# Antibody contacts with ribosome modulation factor

How does an antibody hold a site made largely of loops, where positively charged side chains lie among aromatic rings and exposed backbone? Burying a charge or a peptide group strips away its water, so each needs a suitable partner. This is the problem posed by ribosome modulation factor from Pseudomonas.

Target sequence: MNRREYIDPVYYEGRSGRQDHTSKYACPFGYLTRKWSWWTAGWNDMDMELQLEAQEQSAAAAAPDANSFAA

Starting antibody Fv: VH: EVQLQQSGAELVRAGSSVKMSCKASGYTFTNYAMNWVKQRPGQGLEWIGYINPRNDITKYNEKFKGKTTLTVDKSSSTAYMQLRSLTSEDSAVYFCARTSVGLDSDAFEYWGQGTTLTVSS VL: DIQMTQTTSSLSASLGDRVTISCRASQDIYDFLNWYQQKPDGTVSLLIYYADKLQSGVPSRFSGSGSGTDYSLTISNLEQEDIATYFCQQDFSVHYTFGGGTKLEIK

Predicted structure:
């Protein structure tokens, strides 16, 4: 049976949880259930995005401003 | 083998509270959410809520918020449901049911035998 | 909330019959539809999950089908032990909901 693709709404709950600093261990769903898996994927994706943003901000702060003294 | 053994039938007065139990065996209790389901006589099934025994987080059907408290005792692998301010509308059979695992479904894979609650005036 | 409708509340059939029970969801549930059997003694068990997957230990005369909003449970070659009430349930949403049930009786 061919299944249609979807994004479980719980994925976005996981993303929001990470954004709001909720622990990975505060998932409301039972371990290894379908909803646990989607929640955890959302949490992990947001975590990675936040880590990449922090890396970009650190790289930008380390770069000297070439035009800070334009005459 | 997975078993969910529920506490015995209850006859209680309106206005009081009751706490019933669901003892789990045959699996790692903290790995699976426990659901509770209500069935009034001759009627269908109504999901009440669940509890995740790993972290005690609950989710409730809005209809049962304020009526119901779900808890667990990890040391005895037992889930509890407390109903407060009982009325005749609370007279029903109450089931506990364990959620399945995997990507295919969150079905209620195992059910307890049910606890009959009768609320008298 | 996703409403689950079983239009037929009661159904009579003869031993050996092929019986189909219908269930409709108020929105697309992406095949996240389960079927439960409740025997006359009150015992509830899972029959079908994910629309068409047979639970371990369930006889192969039970099958599920459907997609989108419309789902069916089929019992081929009806047996006496199949006297029960059958409930559909969606688990797409975290607010799980059941159909009203279809009581199956033998003529």
């Amino acid at each position: 049976m061919n299944r249609r693709e979807y994004i479980d709404p719980v994925y976005y709950e996981g993303r929001s949880g990470r954004q709001d600093h909720t622990s990975k261990y505060a998932c409301p769903f039972g371990y290894l259930t379908r909803k646990w898996s989607w929640w955890t994927a959302g949490w992990n994706d947001m975590d990675m995005e936040l880590q990449l943003e922090a890396q970009e901000q650190s790289a930008a702060a380390a770069a000297p401003d070439a035009n800070s003294f334009a005459a | 083998e997975v078993q969910l053994q529920q506490s015995g039938a209850e006859l209680v007065r309106a206005g009081s509270s009751v706490k019933m139990s669901c003892k789990a065996s045959g699996y790692t209790f903290t790995n699976y959410a426990m659901n509770w389901v209500k069935q009034r006589p001759g009627q269908g099934l109504e999901w009440i809520g669940y509890i995740n025994p790993r972290n005690d987080i609950t989710k409730y059907n809005e209809k049962f918020k304020g009526k119901t408290t779900l808890t667990v005792d990890k040391s005895s692998s037992t889930a509890y449901m407390q109903l407060r301010s009982l009325t005749s509308e609370d007279s029903a059979v109450y089931f506990c049911a364990r959620t399945s695992v995997g990507l295919d479904s969150d079905a209620f894979e195992y059910w307890g035998q049910g606890t009959t609650l009768t609320v008298s005036s | 909330d996703i409403q689950m409708t079983q239009t037929t509340s009661s159904l009579s059939a003869s031993l050996g019959d092929r019986v189909t029970i219908s269930c409709r969801a108020s929105q697309d549930i992406y095949d996240f539809l389960n079927w439960y059997q409740q025997k006359p003694d009150g015992t509830v068990s899972l029959l079908i999950y994910y629309a068409d997957k047979l639970q371990s230990g369930v006889p192969s005369r039970f099958s599920g089908s459907g997609s989108g909003t419309d789902y069916s449970l089929t019992i081929s070659n009806l047996e006496q032990e199949d006297i029960a009430t059958y409930f559909c349930q969606q688990d797409f949403s975290v607010h799980y909901t059941f159909g009203g049930g279809t009581k199956l009786e033998i003529k």

All structures here are models, so every effect on binding is a prediction, not a measurement. Numbering runs sequentially along each chain, without a standard antibody scheme. Each variant is compared with the reference, the best design so far.

## The aromatic patch and neighboring loops

What follows from heavy-chain N55M + light-chain F32E?

Result: Predicted affinity decreases sharply, and no reliable pose emerges. In the reference, heavy-chain Asn55 hydrogen-bonds to the backbone of target Tyr25 and Cys27, while light-chain Phe32 rests against target Tyr6 and Arg34. Methionine lacks the amide and glutamate the ring, so either could be responsible.

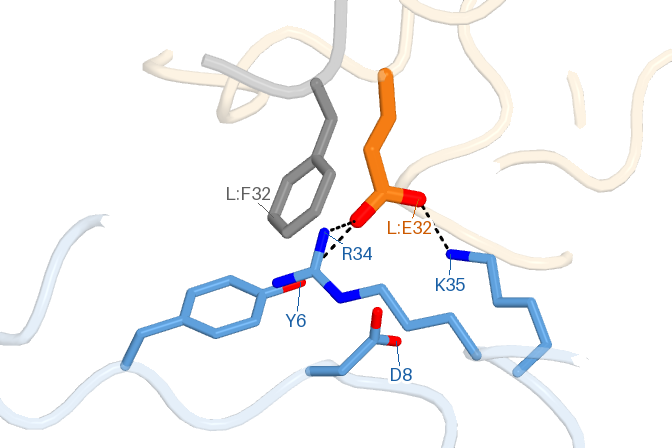
Light-chain F32E near target Tyr6 and Arg34, with the old side chain gray, the new one orange and target residues blue. Only one of the repeated predictions is pictured each time, with dashes for its possible hydrogen bonds; the text follows the consensus of the predictions, so the two can differ.

How does light-chain D52S + F92E compare?

Result: Predicted affinity decreases greatly, with no dependable binding geometry. Light-chain Asp52 normally forms a salt bridge with target Arg3, and light-chain Phe92 covers target Tyr6 and Pro9. The variant gives up a matched charge and places a carboxylate at a nonpolar contact, both plausible costs.

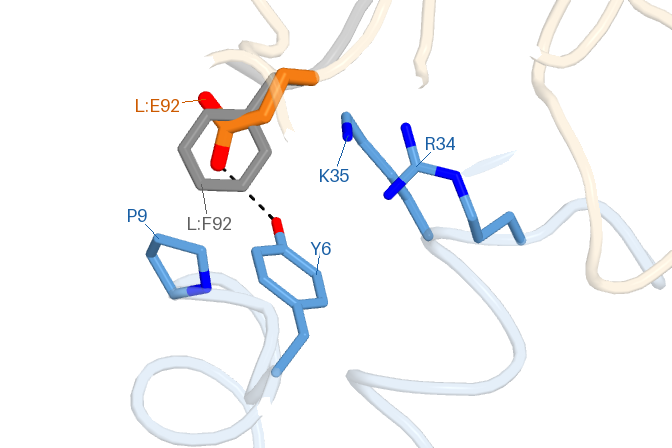
Light-chain F92E near target Tyr6 and Pro9.

What about heavy-chain I57L + light-chain F32Y + Y96R?

Result: The decrease in predicted affinity is large, and the pose is uncertain. Heavy-chain Ile57 originally lies against target Ala26 and Pro28, and light-chain Tyr96 grazes target Lys35. Arginine there might repel that lysine, though leucine's different branching or the hydroxyl added to light-chain Phe32 could also matter.

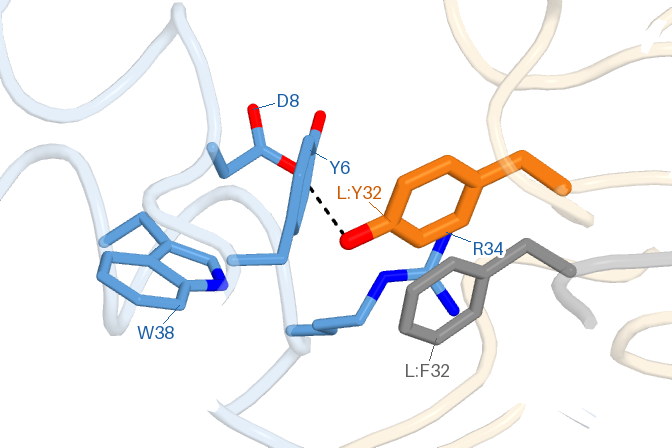
Light-chain F32Y near target Tyr6 and Arg34.

## The heavy chain along the target's loop

What does heavy-chain A33D + Y50N do?

Result: Predicted affinity increases, and this variant becomes the reference. Heavy-chain Ala33 hardly reaches target Gly30, whereas aspartate hydrogen-bonds to its backbone and contacts target Phe29. Heavy-chain Tyr50's backbone hydrogen bond and packing at target Pro28 disappear, along with its Phe29 contact. The new aspartate may outweigh that loss, or the smaller asparagine may make room for it.

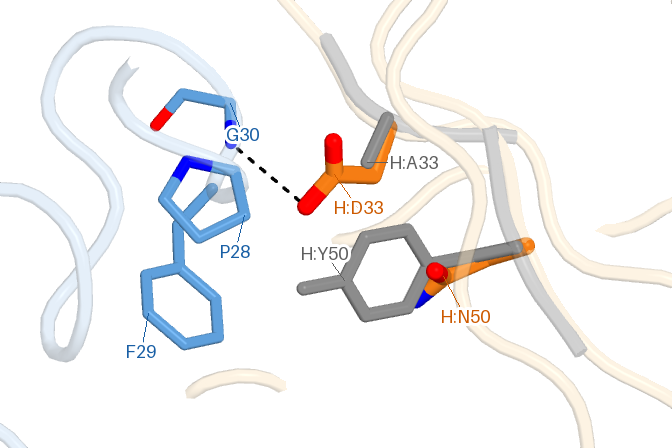
Heavy-chain A33D + Y50N beside target Pro28, Phe29 and Gly30.

And heavy-chain I57F + L103S + D106N?

Result: Predicted affinity increases, so these replacements are carried forward too. Heavy-chain Phe57 covers target Ala26 and Pro28, as isoleucine did, and heavy-chain Ser103 remains peripheral. Heavy-chain Asn106 gives up aspartate's salt bridges to target Arg34 and Lys35 but hydrogen-bonds to both backbones. Heavy-chain Asn50 now bonds to target Pro28's backbone, and light-chain Phe92's backbone to target Lys35. Better hydrogen bonding may compensate for the lost charge.

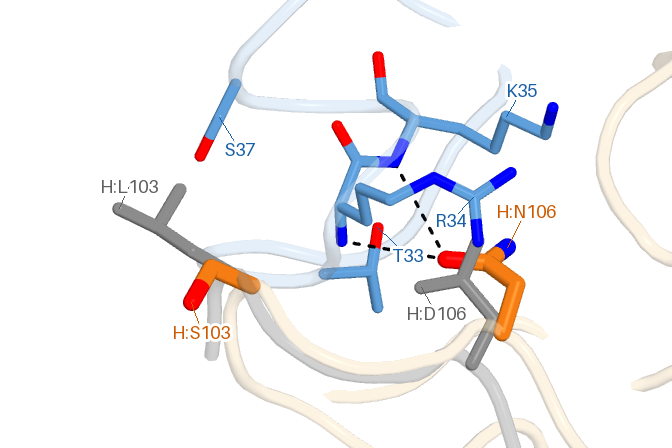
Heavy-chain D106N + L103S near target Arg34, Lys35 and Ser37.

Where does heavy-chain Y32H + T58I lead?

Result: Predicted affinity is essentially unchanged, and the reference stays. Heavy-chain His32 loses tyrosine's faint contact with target Gly30, while heavy-chain Ile58, like threonine, only brushes target Pro28. Both positions seem marginal here.

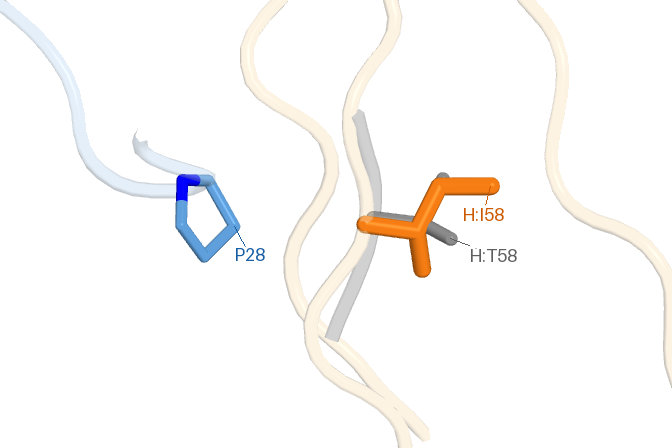
Heavy-chain T58I beside target Pro28.

## Around target Arg34

What happens with light-chain D91Y + V94S?

Result: Predicted affinity decreases steeply. Light-chain Tyr91 cannot keep aspartate's salt bridge to target Arg34, and backbone hydrogen bonds to that arginine vanish from both this position and heavy-chain Gly102. Light-chain Ser94 gains a hydrogen bond to target Glu13 but loses valine's contact with target Val10. Leaving the arginine short of partners is a likely cost.

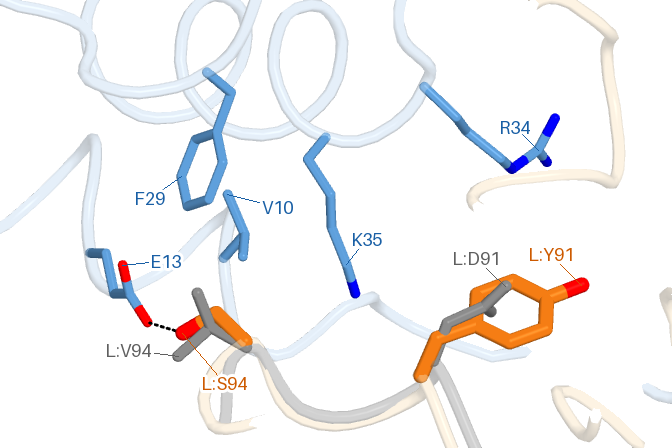
Light-chain D91Y + V94S near target Val10, Glu13, Phe29 and Arg34.

How does heavy-chain S105W + light-chain D28Q + F32L fare?

Result: There is a large decrease in predicted affinity, without a trustworthy pose. Glutamine lacks the charge that pairs light-chain Asp28 with target Arg4, leucine removes light-chain Phe32's ring, and tryptophan adds bulk where heavy-chain Ser105 skims target Arg34. Every replacement of Phe32 so far accompanies a large decrease, though none is tested alone.

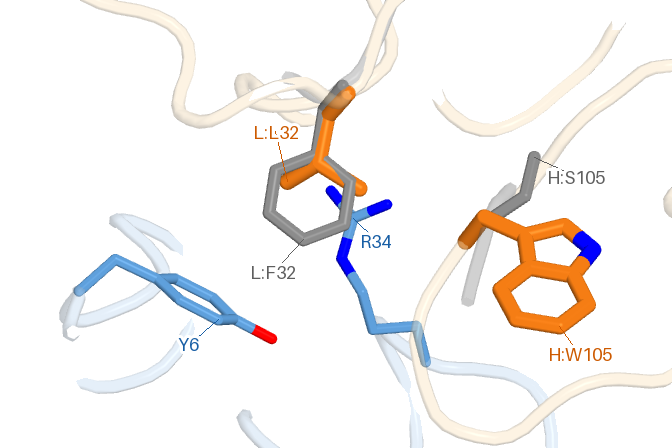
Light-chain F32L + heavy-chain S105W near target Tyr6 and Arg34, with the variant overlaid on the earlier design's pose.

What comes of heavy-chain G102Q + light-chain D31W?

Result: Predicted affinity decreases. Heavy-chain Gly102 makes backbone-to-backbone hydrogen bonds with target Leu32 and Arg34, which glutamine loses, perhaps because a side chain hinders the close approach. Light-chain Trp31 lies against target Arg3 and Arg4 but forfeits aspartate's salt bridge to Arg3. New heavy-chain contacts with target Leu32 do not appear to compensate.

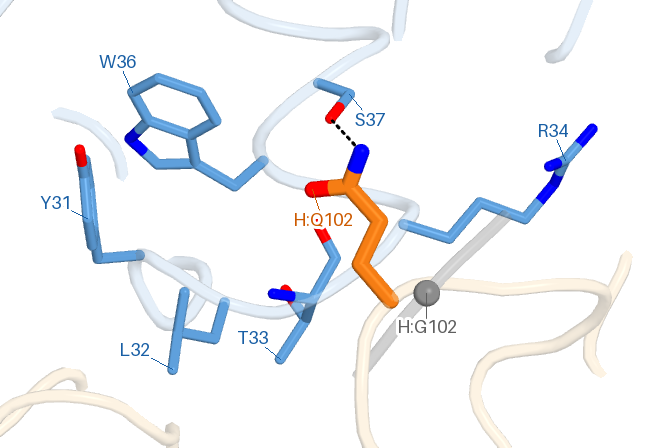
Heavy-chain G102Q near target Leu32, Thr33 and Arg34.

## The heavy-chain rim and central loops

What is the effect of heavy-chain N31D + D56G?

Result: Predicted affinity increases, making this the reference. Heavy-chain Asp31 only skims the target around Tyr31, much like asparagine, and heavy-chain position 56 has no lasting contact before or after. Elsewhere, heavy-chain Asn50 gains packing against target Phe29, and light-chain Phe92 against target Ile7. Direct contacts do not explain the gain, though glycine might ease the loop's shape.

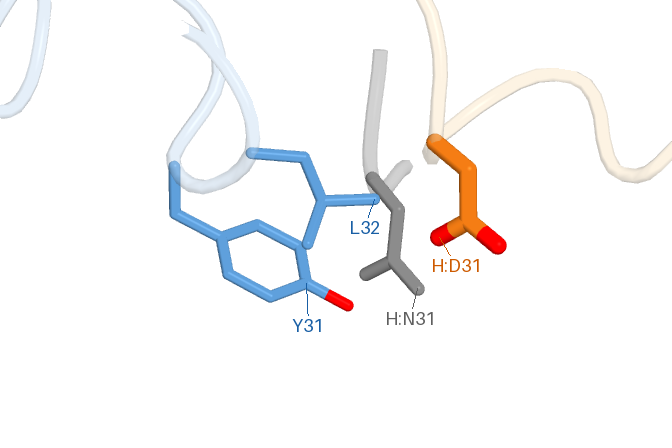
Heavy-chain N31D near target Tyr31 and Leu32.

What about heavy-chain D31G + G102Y?

Result: Predicted affinity decreases. Heavy-chain Gly31 gains backbone hydrogen bonds to target Tyr31 and Leu32. Heavy-chain Tyr102 keeps the bond to target Leu32 and packs against Thr33 and Arg34, but loses glycine's backbone bond to Arg34. Heavy-chain Ser103 picks up a bond to that arginine, while heavy-chain Asn106 loses its own and heavy-chain Val101 leaves target Leu32. As with glutamine, added bulk may unsettle the loop.

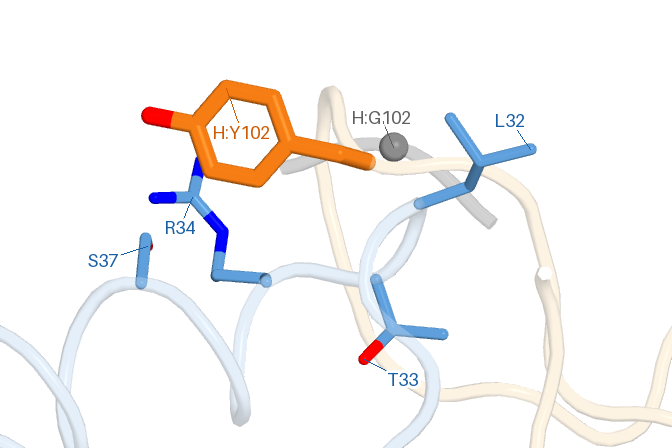
Heavy-chain G102Y near target Leu32, Thr33 and Arg34.

How does heavy-chain D31E + N55K + S103G perform?

Result: Predicted affinity decreases greatly. Heavy-chain Glu31 and Gly103 remain marginal, but heavy-chain Lys55 loses asparagine's hydrogen bonds to the backbone of target Tyr25 and Cys27. Packing against target Ile7, Phe29 and Lys35 also thins. Together with the methionine variant, this suggests that a short amide suits position 55.

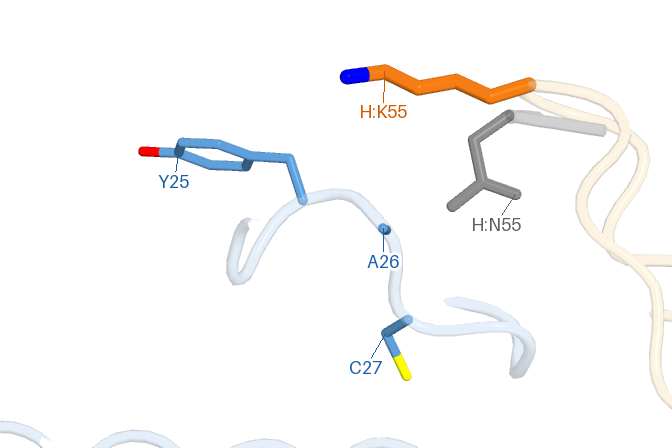
Heavy-chain N55K beside target Tyr25, Ala26 and Cys27.

And heavy-chain K59I + V101M?

Result: Here predicted affinity decreases. Heavy-chain Ile59 still rests on target Pro28 and Phe29 but cannot form lysine's salt bridge to target Glu13. Heavy-chain Met101 loses valine's contact with target Leu32, and neighboring Gly102 loses its backbone bond there. Either the missing charge or the longer side chain could be responsible.

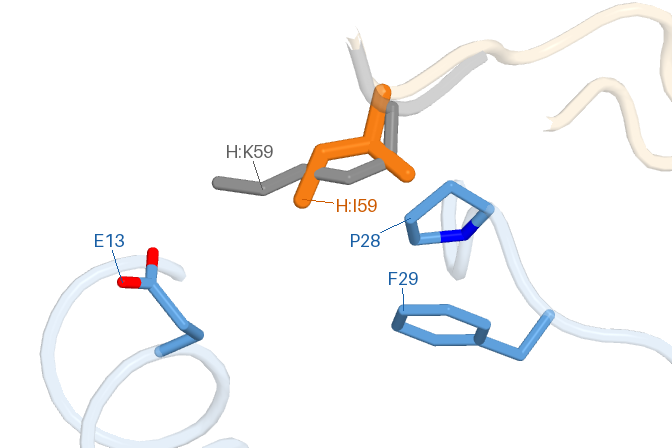
Heavy-chain K59I near target Glu13, Pro28 and Phe29.

What does heavy-chain D31N + light-chain D52S bring?

Result: A large decrease in predicted affinity follows. The restored heavy-chain Asn31 gains backbone bonds to target Tyr31 and Leu32, but heavy-chain Lys59 stops packing on target Pro28 and Phe29. Light-chain Ser52 loses aspartate's contact with target Met1 and its salt bridge to Arg3. Both variants containing D52S fall far behind, which implicates that charge without isolating it.

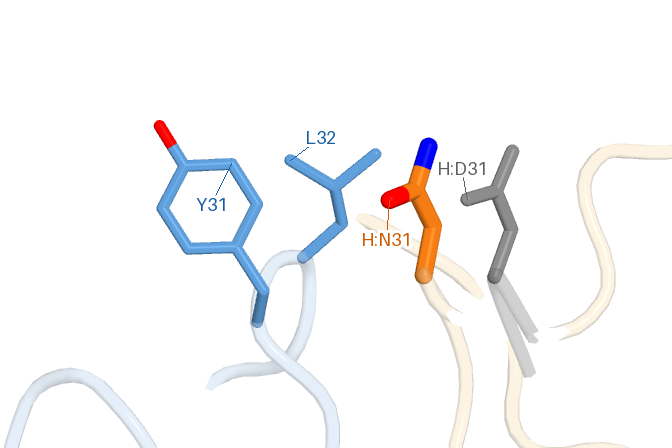
Heavy-chain D31N near target Tyr31 and Leu32.

## Beside target Phe29

What follows from heavy-chain S100T + light-chain V94Y?

Result: Predicted affinity decreases. Heavy-chain Thr100, like serine, scarcely meets target Thr33. Light-chain Tyr94 keeps valine's contact with target Phe29, reaches Val10 and hydrogen-bonds to Glu13. These added contacts leave the decrease unexplained.

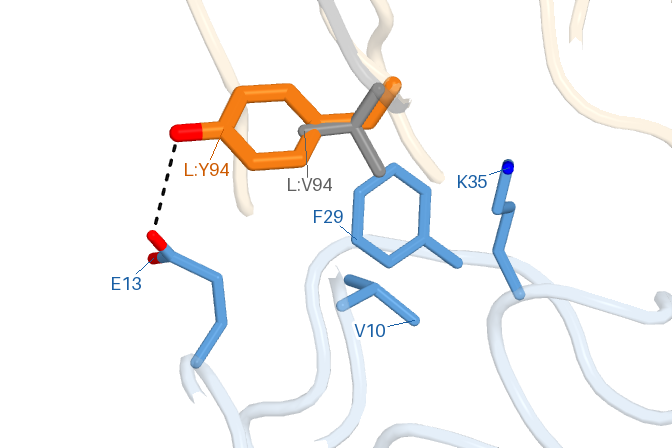
Light-chain V94Y near target Val10, Glu13 and Phe29.

How does heavy-chain N50I + light-chain Y50A compare?

Result: Predicted affinity decreases sharply. Heavy-chain Ile50 still touches target Phe29 but cannot make asparagine's hydrogen bond to the Pro28 backbone. Light-chain Ala50 loses tyrosine's packing and backbone bond with target Arg3, and light-chain Asp31 loses its salt bridge there too. The ring may help hold that arginine beside its charged partner.

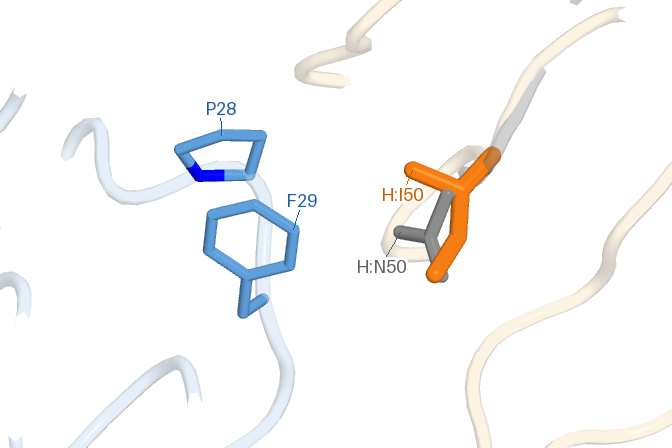
Heavy-chain N50I beside target Pro28 and Phe29.

## The whole interface

The best design carries heavy-chain N31D + A33D + Y50N + D56G + I57F + L103S + D106N, with the light chain unchanged. Its modeled interface is confident, and its predicted affinity is far higher than at the start.

Final sequence: VH: EVQLQQSGAELVRAGSSVKMSCKASGYTFTDYDMNWVKQRPGQGLEWIGNINPRNGFTKYNEKFKGKTTLTVDKSSSTAYMQLRSLTSEDSAVYFCARTSVGSDSNAFEYWGQGTTLTVSS VL: DIQMTQTTSSLSASLGDRVTISCRASQDIYDFLNWYQQKPDGTVSLLIYYADKLQSGVPSRFSGSGSGTDYSLTISNLEQEDIATYFCQQDFSVHYTFGGGTKLEIK

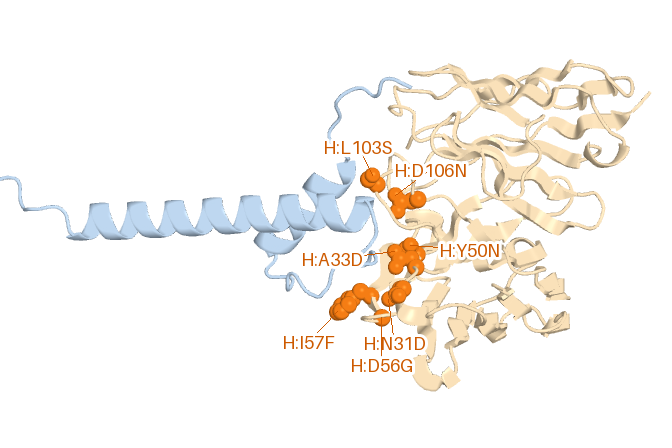
The final complex, with the target pale blue, the antibody pale orange and side chains that differ from the start as orange spheres.

What does this target want? Because replacements come in groups, each preference is an inference. On the light chain, the predictions favor aspartates at 28, 31, 52 and 91 facing target Arg3, Arg4 and Arg34, Tyr50 against target Arg3, and Phe32 and Phe92 against target Tyr6.

On the heavy chain, they favor short polar side chains that bond to the target's backbone from Tyr25 to Gly30: Asp33, Asn50, Asn52 and Asn55. Heavy-chain Phe57 and Lys59 cover target Pro28, with the lysine also pairing with Glu13. Compact heavy-chain Val101 and Gly102 fit against target Leu32, and neutral Asn106 suffices beside target Arg34 and Lys35.

The predictions argue against removing the light-chain charges and rings, lengthening heavy-chain Asn55, or adding bulk at heavy-chain Gly102. They also caution against trading established hydrogen bonds and salt bridges for extra surface contact.